Engineer: The binder covers a patch on a VOC domain-containing protein: one face of a helix, the loop that follows it, and the edge of another helix.

The target sequence is MEKLIHSILAVFPTPNIEETAKYYNEVMGFRMVKYLDVKEPHICLYRDRVEIILTKANSEKIYTNRELYGYGEDSYFITDNQEALQNEFISKGAKIVRPLHITDYNNLEFVLEDIDGRWIAFGMKQK

The starting minibinder is KRRIRSLKDLLRFLKEALKVAKARGNDRAARALKYYIKFIKDNPEQRGYFLRIIKALAALIARVIGGVDVDFDVDDDDDLDVDVDVDD

The two are predicted to dock like this:
């Protein structure tokens, strides 16, 4: 089967792209590449096979899915190393807002809140 | 030197680390420490979770006030029935 869609990445608006990038680097171990001298400054974040693009928001506050729609995380990262990641993130100062648990749809996951208030889940469906 | 032998010890060292983080202007550490102090006080029923992450919390403390040994007894004789207010 020919693959026409190769991957997806997250685009995260933020009030301060450098401050948010520093958080993702120091707390969640993302490597950063800065594109600051361009028409639309942004920073690309990389860890493993994951990429996030941080873009400048027109607001000082990031409104999350829970705030706007009453439900949901803002992103879901697939991992089968949930406990190790949760422990790494806690040791580096992450706010784990939902401890590692099995959901009613049979995912093993935890949820953290990033510097901008986003709820980001890390998990995988159990077989 | 410093040892976490119980959840009571854990809470004490988190509070010590918070005071130092505030004094040094380490805002990121202070916010994280304040969060876990409140989380422990608000969620006493999640003792099992705190035991599972105690080494990660000790590492967070160590980034602020230096190394802390974890010598944790899994007995539940450490009852934290103290209502501790968190100063902002």
């Amino acid at each position: 089967m020919e693959k026409l869609i190769h991957s997806i990445l997250a685009v995260f608006p933020t009030p301060n792209i450098e401050e948010t990038a520093k958080y993702y680097n120091e707390v969640m171990g993302f490597r950063m590449v800065k594109y600051l001298d361009v028409k639309e400054p942004h920073i690309c974040l990389y860890r493993d096979r994951v990429e996030i693009i941080l873009t400048k928001a027109n607001s000082e506050k990031i409104y999350t899915n829970r705030e706007l729609y009453g439900y949901g995380e803002d992103s879901y990262f697939i991992t089968d190393n949930q406990e190790a990641l949760q422990n790494e993130f806690i040791s580096k100062g992450a706010k784990i807002v939902r401890p590692l648990h099995i959901t009613d749809y049979n995912n093993l996951e935890f949820v953290l809140e990033d510097i901008d208030g986003r709820w980001i889940a890390f998990g995988m469906k159990q077989k | 030197k410093r040892r976490i032998r119980s959840l009571k010890d854990l809470l004490r060292f988190l509070k010590e680390a918070l005071k130092v983080a505030k004094a040094r202007g380490n805002d990121r550490a202070a916010r994280a420490l304040k969060y876990y102090i409140k989380f422990i006080k608000d969620n006493p029923e999640q003792r099992g979770y705190f035991l599972r992450i105690i080494k990660a919390l000790a590492a967070l403390i160590a980034r602020v006030i230096g190394g802390v040994d974890v010598d944790f007894d899994v007995d539940d004789d450490d009852d934290l029935d103290v209502d501790v207010d968190v100063d902002d």

How do they meet?

Analyst: The binder's helix 3 lies along the target helix from Glu83 to Ser91, around the hydrophobic Ile90. Its helix 2 follows the target loop from Gly93 to Pro99 and also reaches target Tyr23 and Glu26. All structures and outcomes here are computed, so experiments might tell a different story. Each trial is compared with the template, meaning the best design so far.

Engineer: What does Tyr49→Ala do in the binder's helix 3?

Analyst: It is predicted to destabilize the complex. Tyrosine hydrogen-bonds to target Gln86 and rests against both Gln86 and Pro99, while alanine keeps only Pro99. Elsewhere, binder Tyr35 gains target Val97 and binder Leu60 loses target Ser91. Removing the ring and its hydrogen bond is the likely cost.

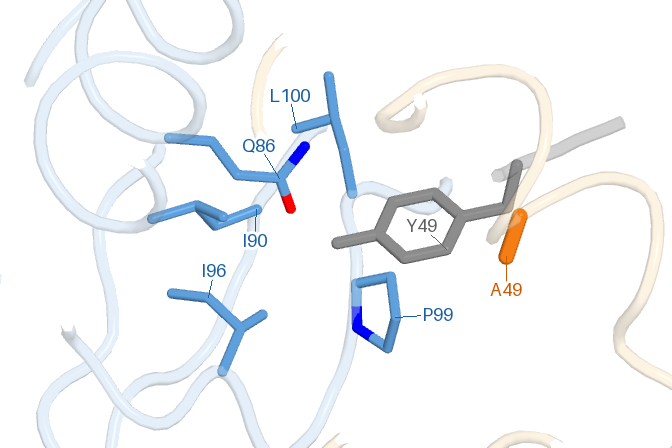
Tyr49→Ala, with the old side chain gray, the new one orange, and target residues including Gln86, Ile90 and Pro99 blue. In every panel, a dashed line is a polar contact in that particular model; the discussion ignores those that don't recur across predictions.

Engineer: And Arg28→Lys, in helix 2?

Analyst: The prediction is a strongly destabilized complex. Arginine lies against target Tyr23 and forms a salt bridge with Glu26, whereas the lysine variant cannot be placed reliably. Since lysine is also positive, charge alone appears insufficient.

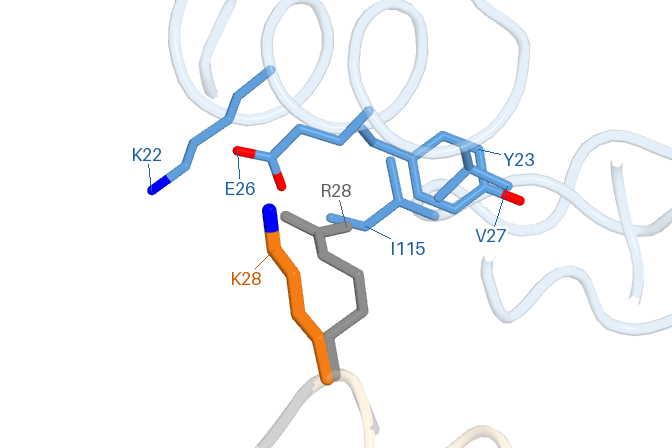
Arg28→Lys laid onto the template's pose, near target Tyr23 and Glu26.

Engineer: What about Arg28→Asn/Tyr35→Asn, both in helix 2?

Analyst: Together they are predicted to destabilize the complex. Asn28 hydrogen-bonds to target Glu26, giving up the salt bridge and the Tyr23 contact. Tyr35 lies against target Lys95 and Ile96 and bonds to the Ile96 backbone, but Asn35 only grazes Lys95. Binder Tyr36 also loses its bond to that backbone, and binder Tyr49 its packing with target Gln86. The cost cannot be assigned to either substitution alone.

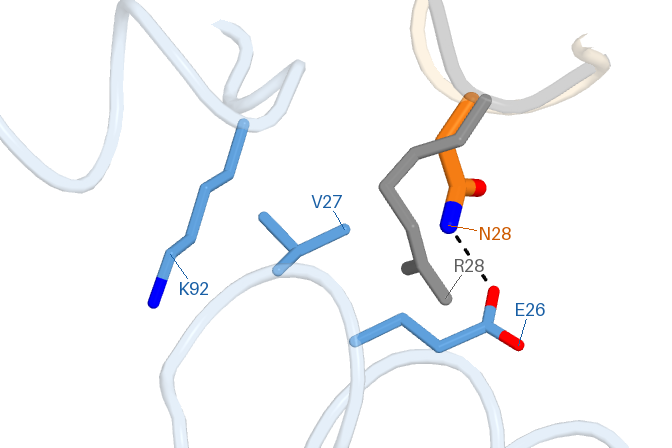
Arg28→Asn near target Glu26 and Val27, with the old binder laid onto the new pose.

Engineer: How does Ala56→Glu fare in helix 3?

Analyst: It is predicted to destabilize the complex severely. Alanine sits against target Asn87 and Ile90, and with glutamate no dependable binding arrangement emerges. A long, charged side chain probably cannot fit where the helices approach so closely.

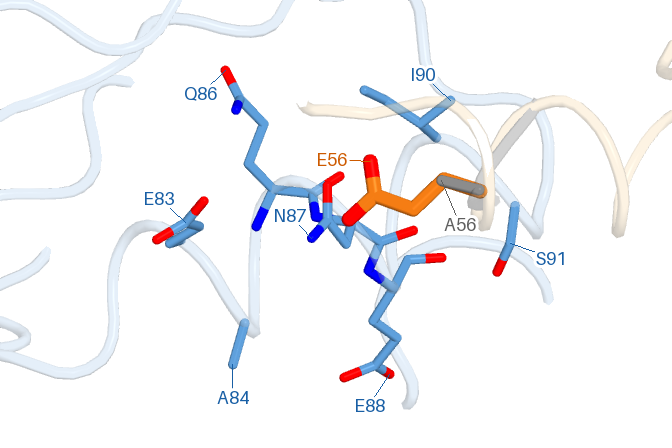
Ala56→Glu laid onto the template's pose, facing target Asn87 and Ile90.

Engineer: What comes of Tyr49→Trp/Ile53→Val, in the same helix?

Analyst: This pair is predicted to stabilize the complex greatly, and it becomes the template. Trp49 keeps the hydrogen bond to target Gln86 and the packing with Gln86 and Pro99, and adds Ile90 and Ile96. Val53 touches target Ile90, as isoleucine does. The broader indole plausibly fills the hydrophobic space between the target's helix and loop while still offering a hydrogen-bond donor, though neither substitution is tried alone.

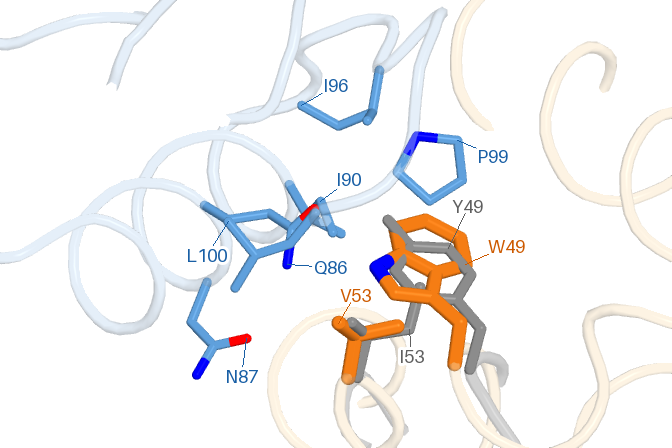
Tyr49→Trp/Ile53→Val with target Gln86, Ile90, Ile96 and Pro99.

Engineer: And Lys1→Met, at the binder's N-terminus?

Analyst: A large destabilization is predicted. Lys1 is a loop residue with no lasting hold on the target, yet the methionine variant has no trustworthy placement. The contacts do not explain this.

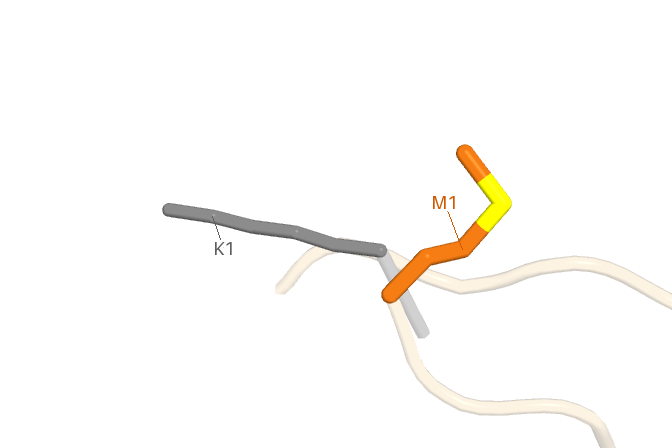
Lys1→Met laid onto the template's pose, with no target residue close enough to draw.

Engineer: What does Phe50→Leu do in helix 3?

Analyst: It is predicted to stabilize the complex, so Leu50 joins Trp49 and Val53 in the template. Neither phenylalanine nor leucine steadily touches the target, but binder Arg63 gains a hydrogen bond to the backbone of target Ser91. The effect may be indirect, through a change in how helix 3 sits.

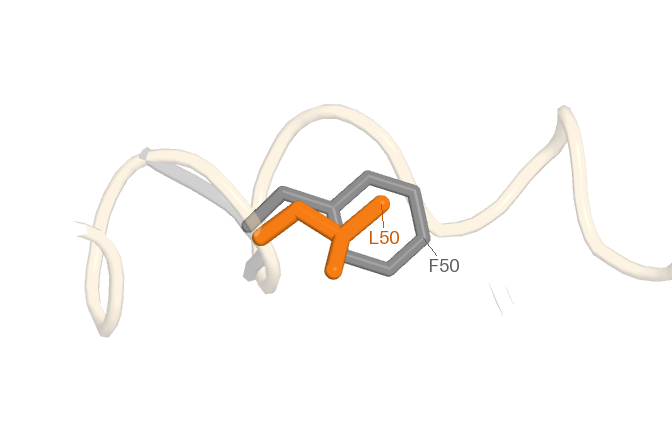
Phe50→Leu, with no target residue near enough to show.

Engineer: How about Arg28→Gln/Leu60→Phe, spanning helices 2 and 3?

Analyst: The complex is predicted to be much less stable. In the template, Arg28 pairs with target Glu26 and Leu60 touches target Ser91. The variant finds no convincing pose, and this trial alone cannot separate the substitutions.

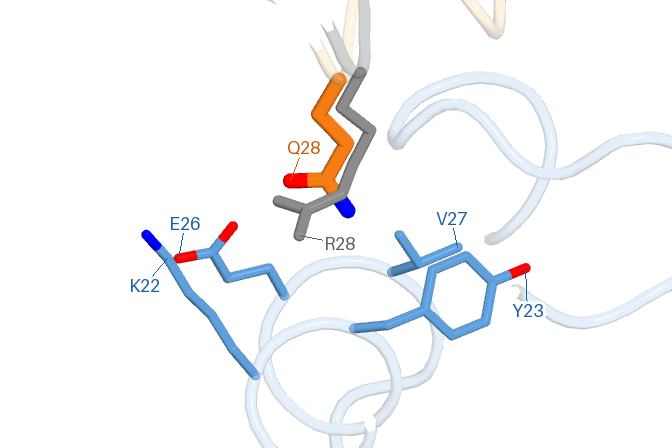
Arg28→Gln from the paired variant, laid onto the template's pose near target Tyr23 and Glu26.

Engineer: And Arg28→Gln by itself?

Analyst: That is predicted to destabilize the complex strongly, again leaving the pose unresolved, so it suffices to account for the pair's result. Neutral glutamine cannot form the salt bridge to target Glu26. Taken with the lysine trial, this suggests that arginine's reach and flat guanidinium group matter along with its charge.

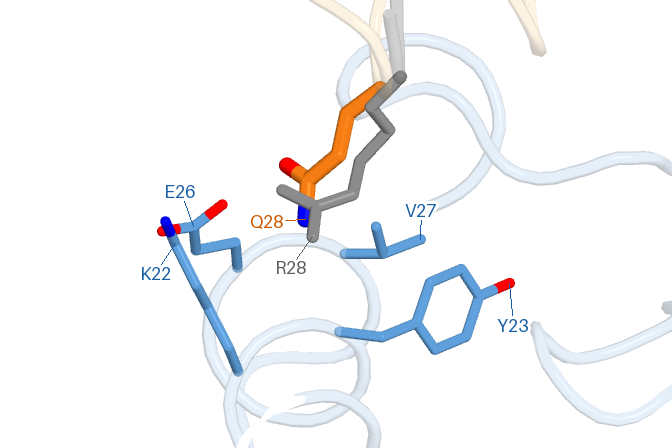
Arg28→Gln alone, laid onto the template's pose near target Tyr23 and Glu26.

Engineer: What about Leu60→Phe by itself?

Analyst: Predicted stability is about unchanged, and the template keeps leucine. Phenylalanine retains target Ser91 and reaches Gly93. Meanwhile binder Ala32 loses that glycine, and binder Tyr35 picks up target Val97. There seems to be room for a ring, with no net benefit.

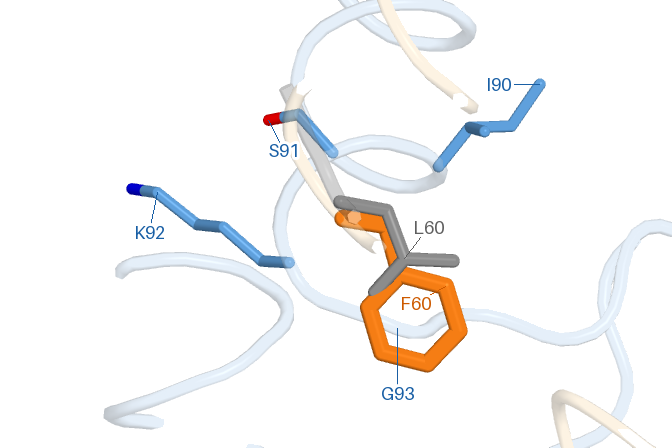
Leu60→Phe beside target Ser91 and Gly93.

Engineer: What happens with Arg12→Tyr, in helix 1?

Analyst: The complex is predicted to be about as stable as before, so Arg12 stays. Neither side chain makes a persistent contact with the target, which fits a neutral result.

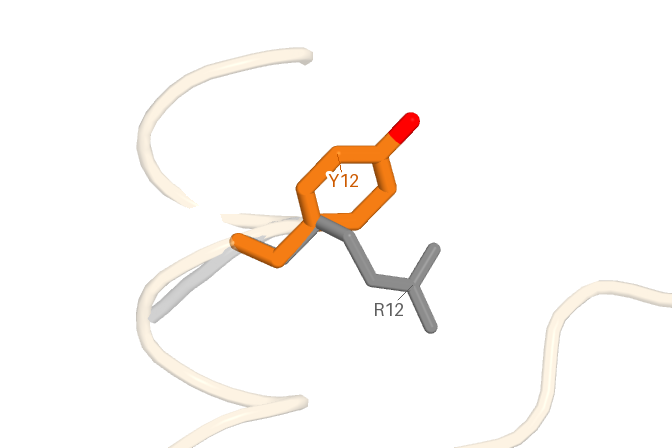
Arg12→Tyr, with no target residue within drawing range.

Engineer: And Asp42→Asn, in helix 2?

Analyst: No real change in stability is predicted, and the substitution is not kept. Neither residue engages the target consistently, so this negative charge appears to matter little.

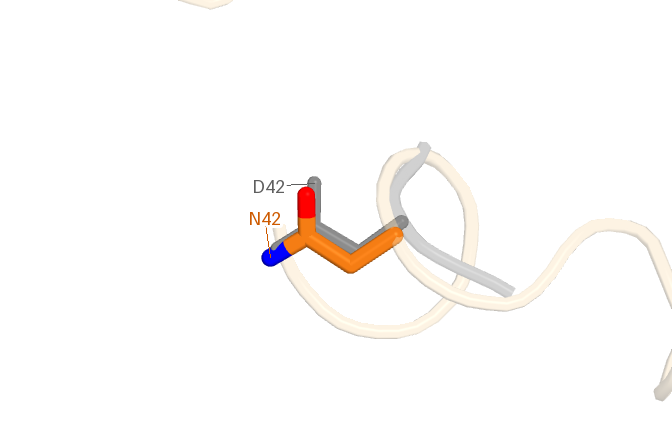
Asp42→Asn, with no target residue close enough to appear.

Engineer: How does Tyr35→Phe fare, also in helix 2?

Analyst: It is predicted to destabilize the complex sharply, with no reliable pose. Phenylalanine could in principle still lie against target Lys95 and Ile96, but it lacks the hydroxyl for bonding to the Ile96 backbone, which is the likely loss. The earlier variant carrying Asn35 also lacks that bond and yet keeps a pose, so the bond may not explain the full size of the effect.

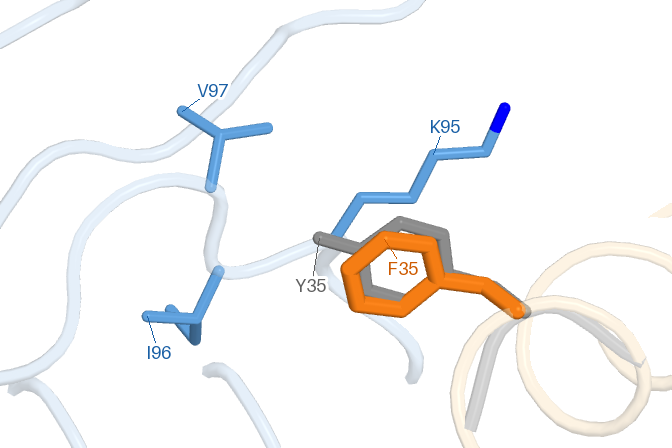
Tyr35→Phe laid onto the template's pose, alongside target Lys95, Ile96 and Val97.

Engineer: What about Arg52→Glu/Leu60→Phe, both in helix 3?

Analyst: A much less stable complex is predicted, with the binder's position uncertain. In the template, Arg52 forms a salt bridge with target Glu83, and Leu60 meets target Ser91. Because Leu60→Phe is neutral alone, suspicion falls on the charge reversal, which would set one carboxylate against another.

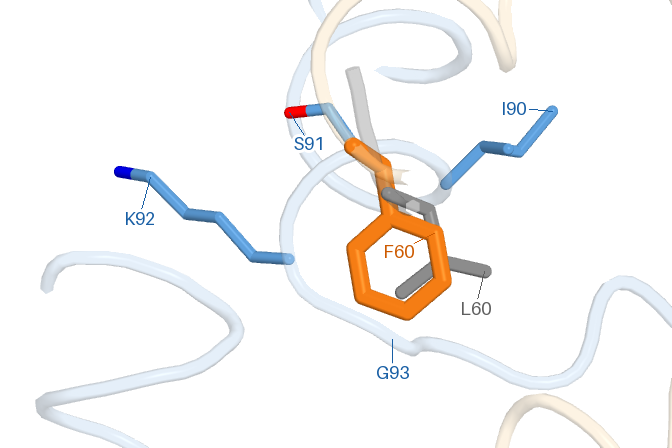
Leu60→Phe from the paired variant, laid onto the template's pose near target Ser91 and Gly93.

Engineer: And Ala32→Thr/Asn43→Ser, in helix 2 and the loop after it?

Analyst: These are predicted to destabilize the complex greatly, and no clear docking arrangement remains. Ala32 nestles against target Gly93, while Asn43 has no regular partner on the target. Branched threonine might crowd the glycine, but neither substitution is isolated.

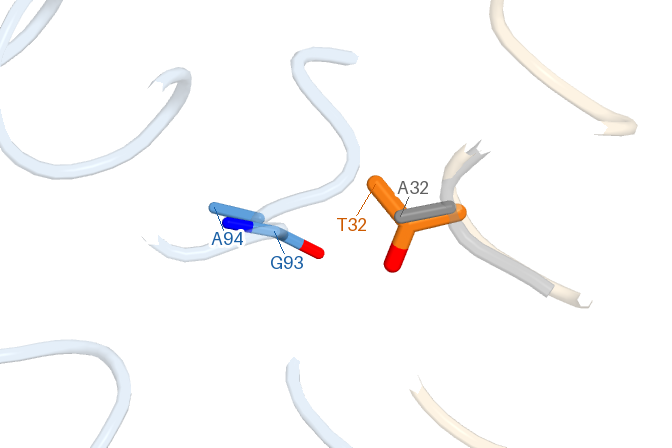
Ala32→Thr laid onto the template's pose, next to target Gly93 and Ala94.

Engineer: What does Ala32→Ser do?

Analyst: It leaves predicted stability essentially the same, so alanine stays. Serine preserves the contact with target Gly93 and adds a hydrogen bond to its backbone. A small side chain seems to fit, and the new bond may only repay the cost of taking a hydroxyl out of water.

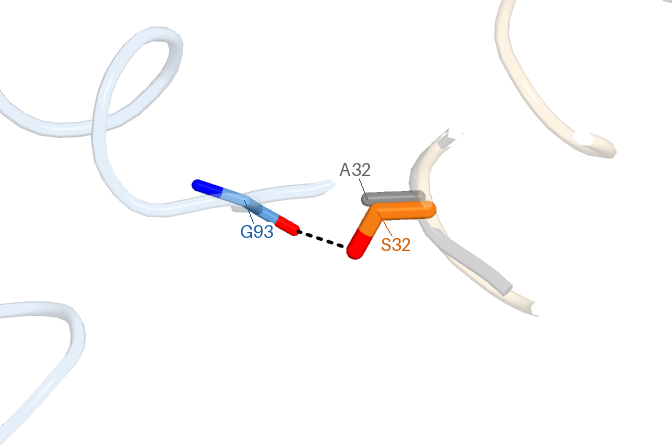
Ala32→Ser beside target Gly93.

Engineer: How about Ala32→Thr/Arg52→Glu?

Analyst: The combination is predicted to destabilize the complex heavily, and the binder adopts a different pose. Position 32 leaves target Gly93, with threonine touching His101 and bonding to the Ile102 backbone. Position 52 leaves target Glu83, with glutamate lying against Arg98 and Trp119 and forming a salt bridge to that arginine. These new contacts apparently do not make up for the original arrangement, and either substitution could contribute.

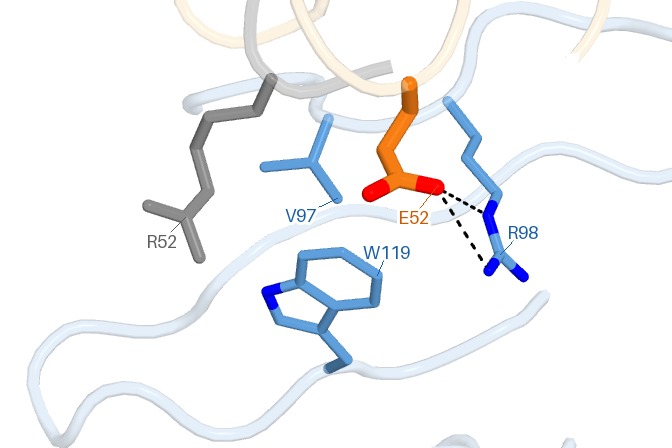
Arg52→Glu near target Arg98 and Trp119, with the old binder laid onto the new pose.

Engineer: And Ala56→Tyr, in helix 3?

Analyst: Strong destabilization is the prediction. Where alanine fits against target Asn87 and Ile90, tyrosine yields no credible placement. Since glutamate fares similarly despite very different chemistry, size is the likely problem.

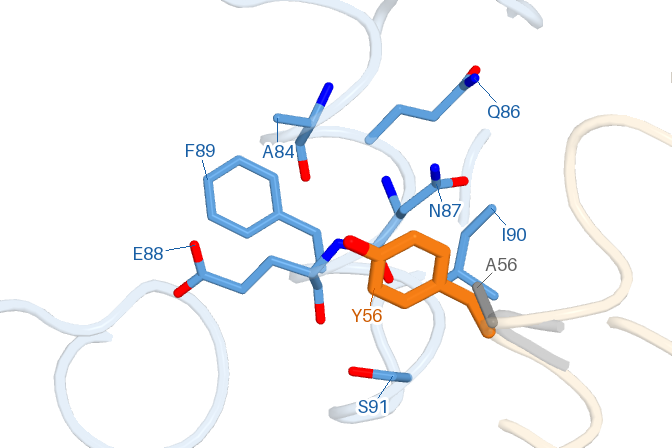
Ala56→Tyr laid onto the template's pose, facing target Asn87, Ile90 and Ser91.

Engineer: Which design comes out best overall?

Analyst: The one carrying Tyr49→Trp/Phe50→Leu/Ile53→Val, which is predicted to form a far more stable complex than the starting design, with a confidently modelled interface.

Its sequence is KRRIRSLKDLLRFLKEALKVAKARGNDRAARALKYYIKFIKDNPEQRGWLLRVIKALAALIARVIGGVDVDFDVDDDDDLDVDVDVDD

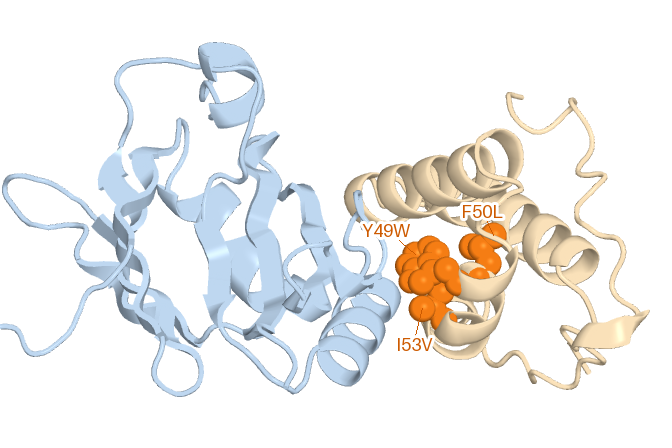
The whole final complex, with the target pale blue, the binder pale orange, and side chains that differ from the start as orange spheres.

Engineer: So what does this target want from a binder?

Analyst: The predictions favor a hydrophobic center over target Ile90, Ile96 and Pro99. At binder position 49 they prefer a large aromatic that can also hydrogen-bond to target Gln86, with tryptophan doing best when paired with Val53. Binder Phe39 and Leu57 add nonpolar cover, and Leu50 seems to help indirectly.

Around that center they favor specific polar partners: binder Arg28 for target Glu26, binder Arg52 for target Glu83, and binder Tyr35 and Tyr36 for the target loop's backbone. Binder Ala59, Leu60 and Arg63 meet target Ser91, with phenylalanine tolerated at 60.

Where the chains come close, they favor small side chains: alanine at binder position 56, and alanine or serine at 32. They argue against bulk at 56, trimming 49 to alanine, removing the Tyr35 hydroxyl, or replacing Arg28, even with lysine. Glutamate at 52 and threonine at 32 also look unfavorable, though that evidence comes only from paired substitutions.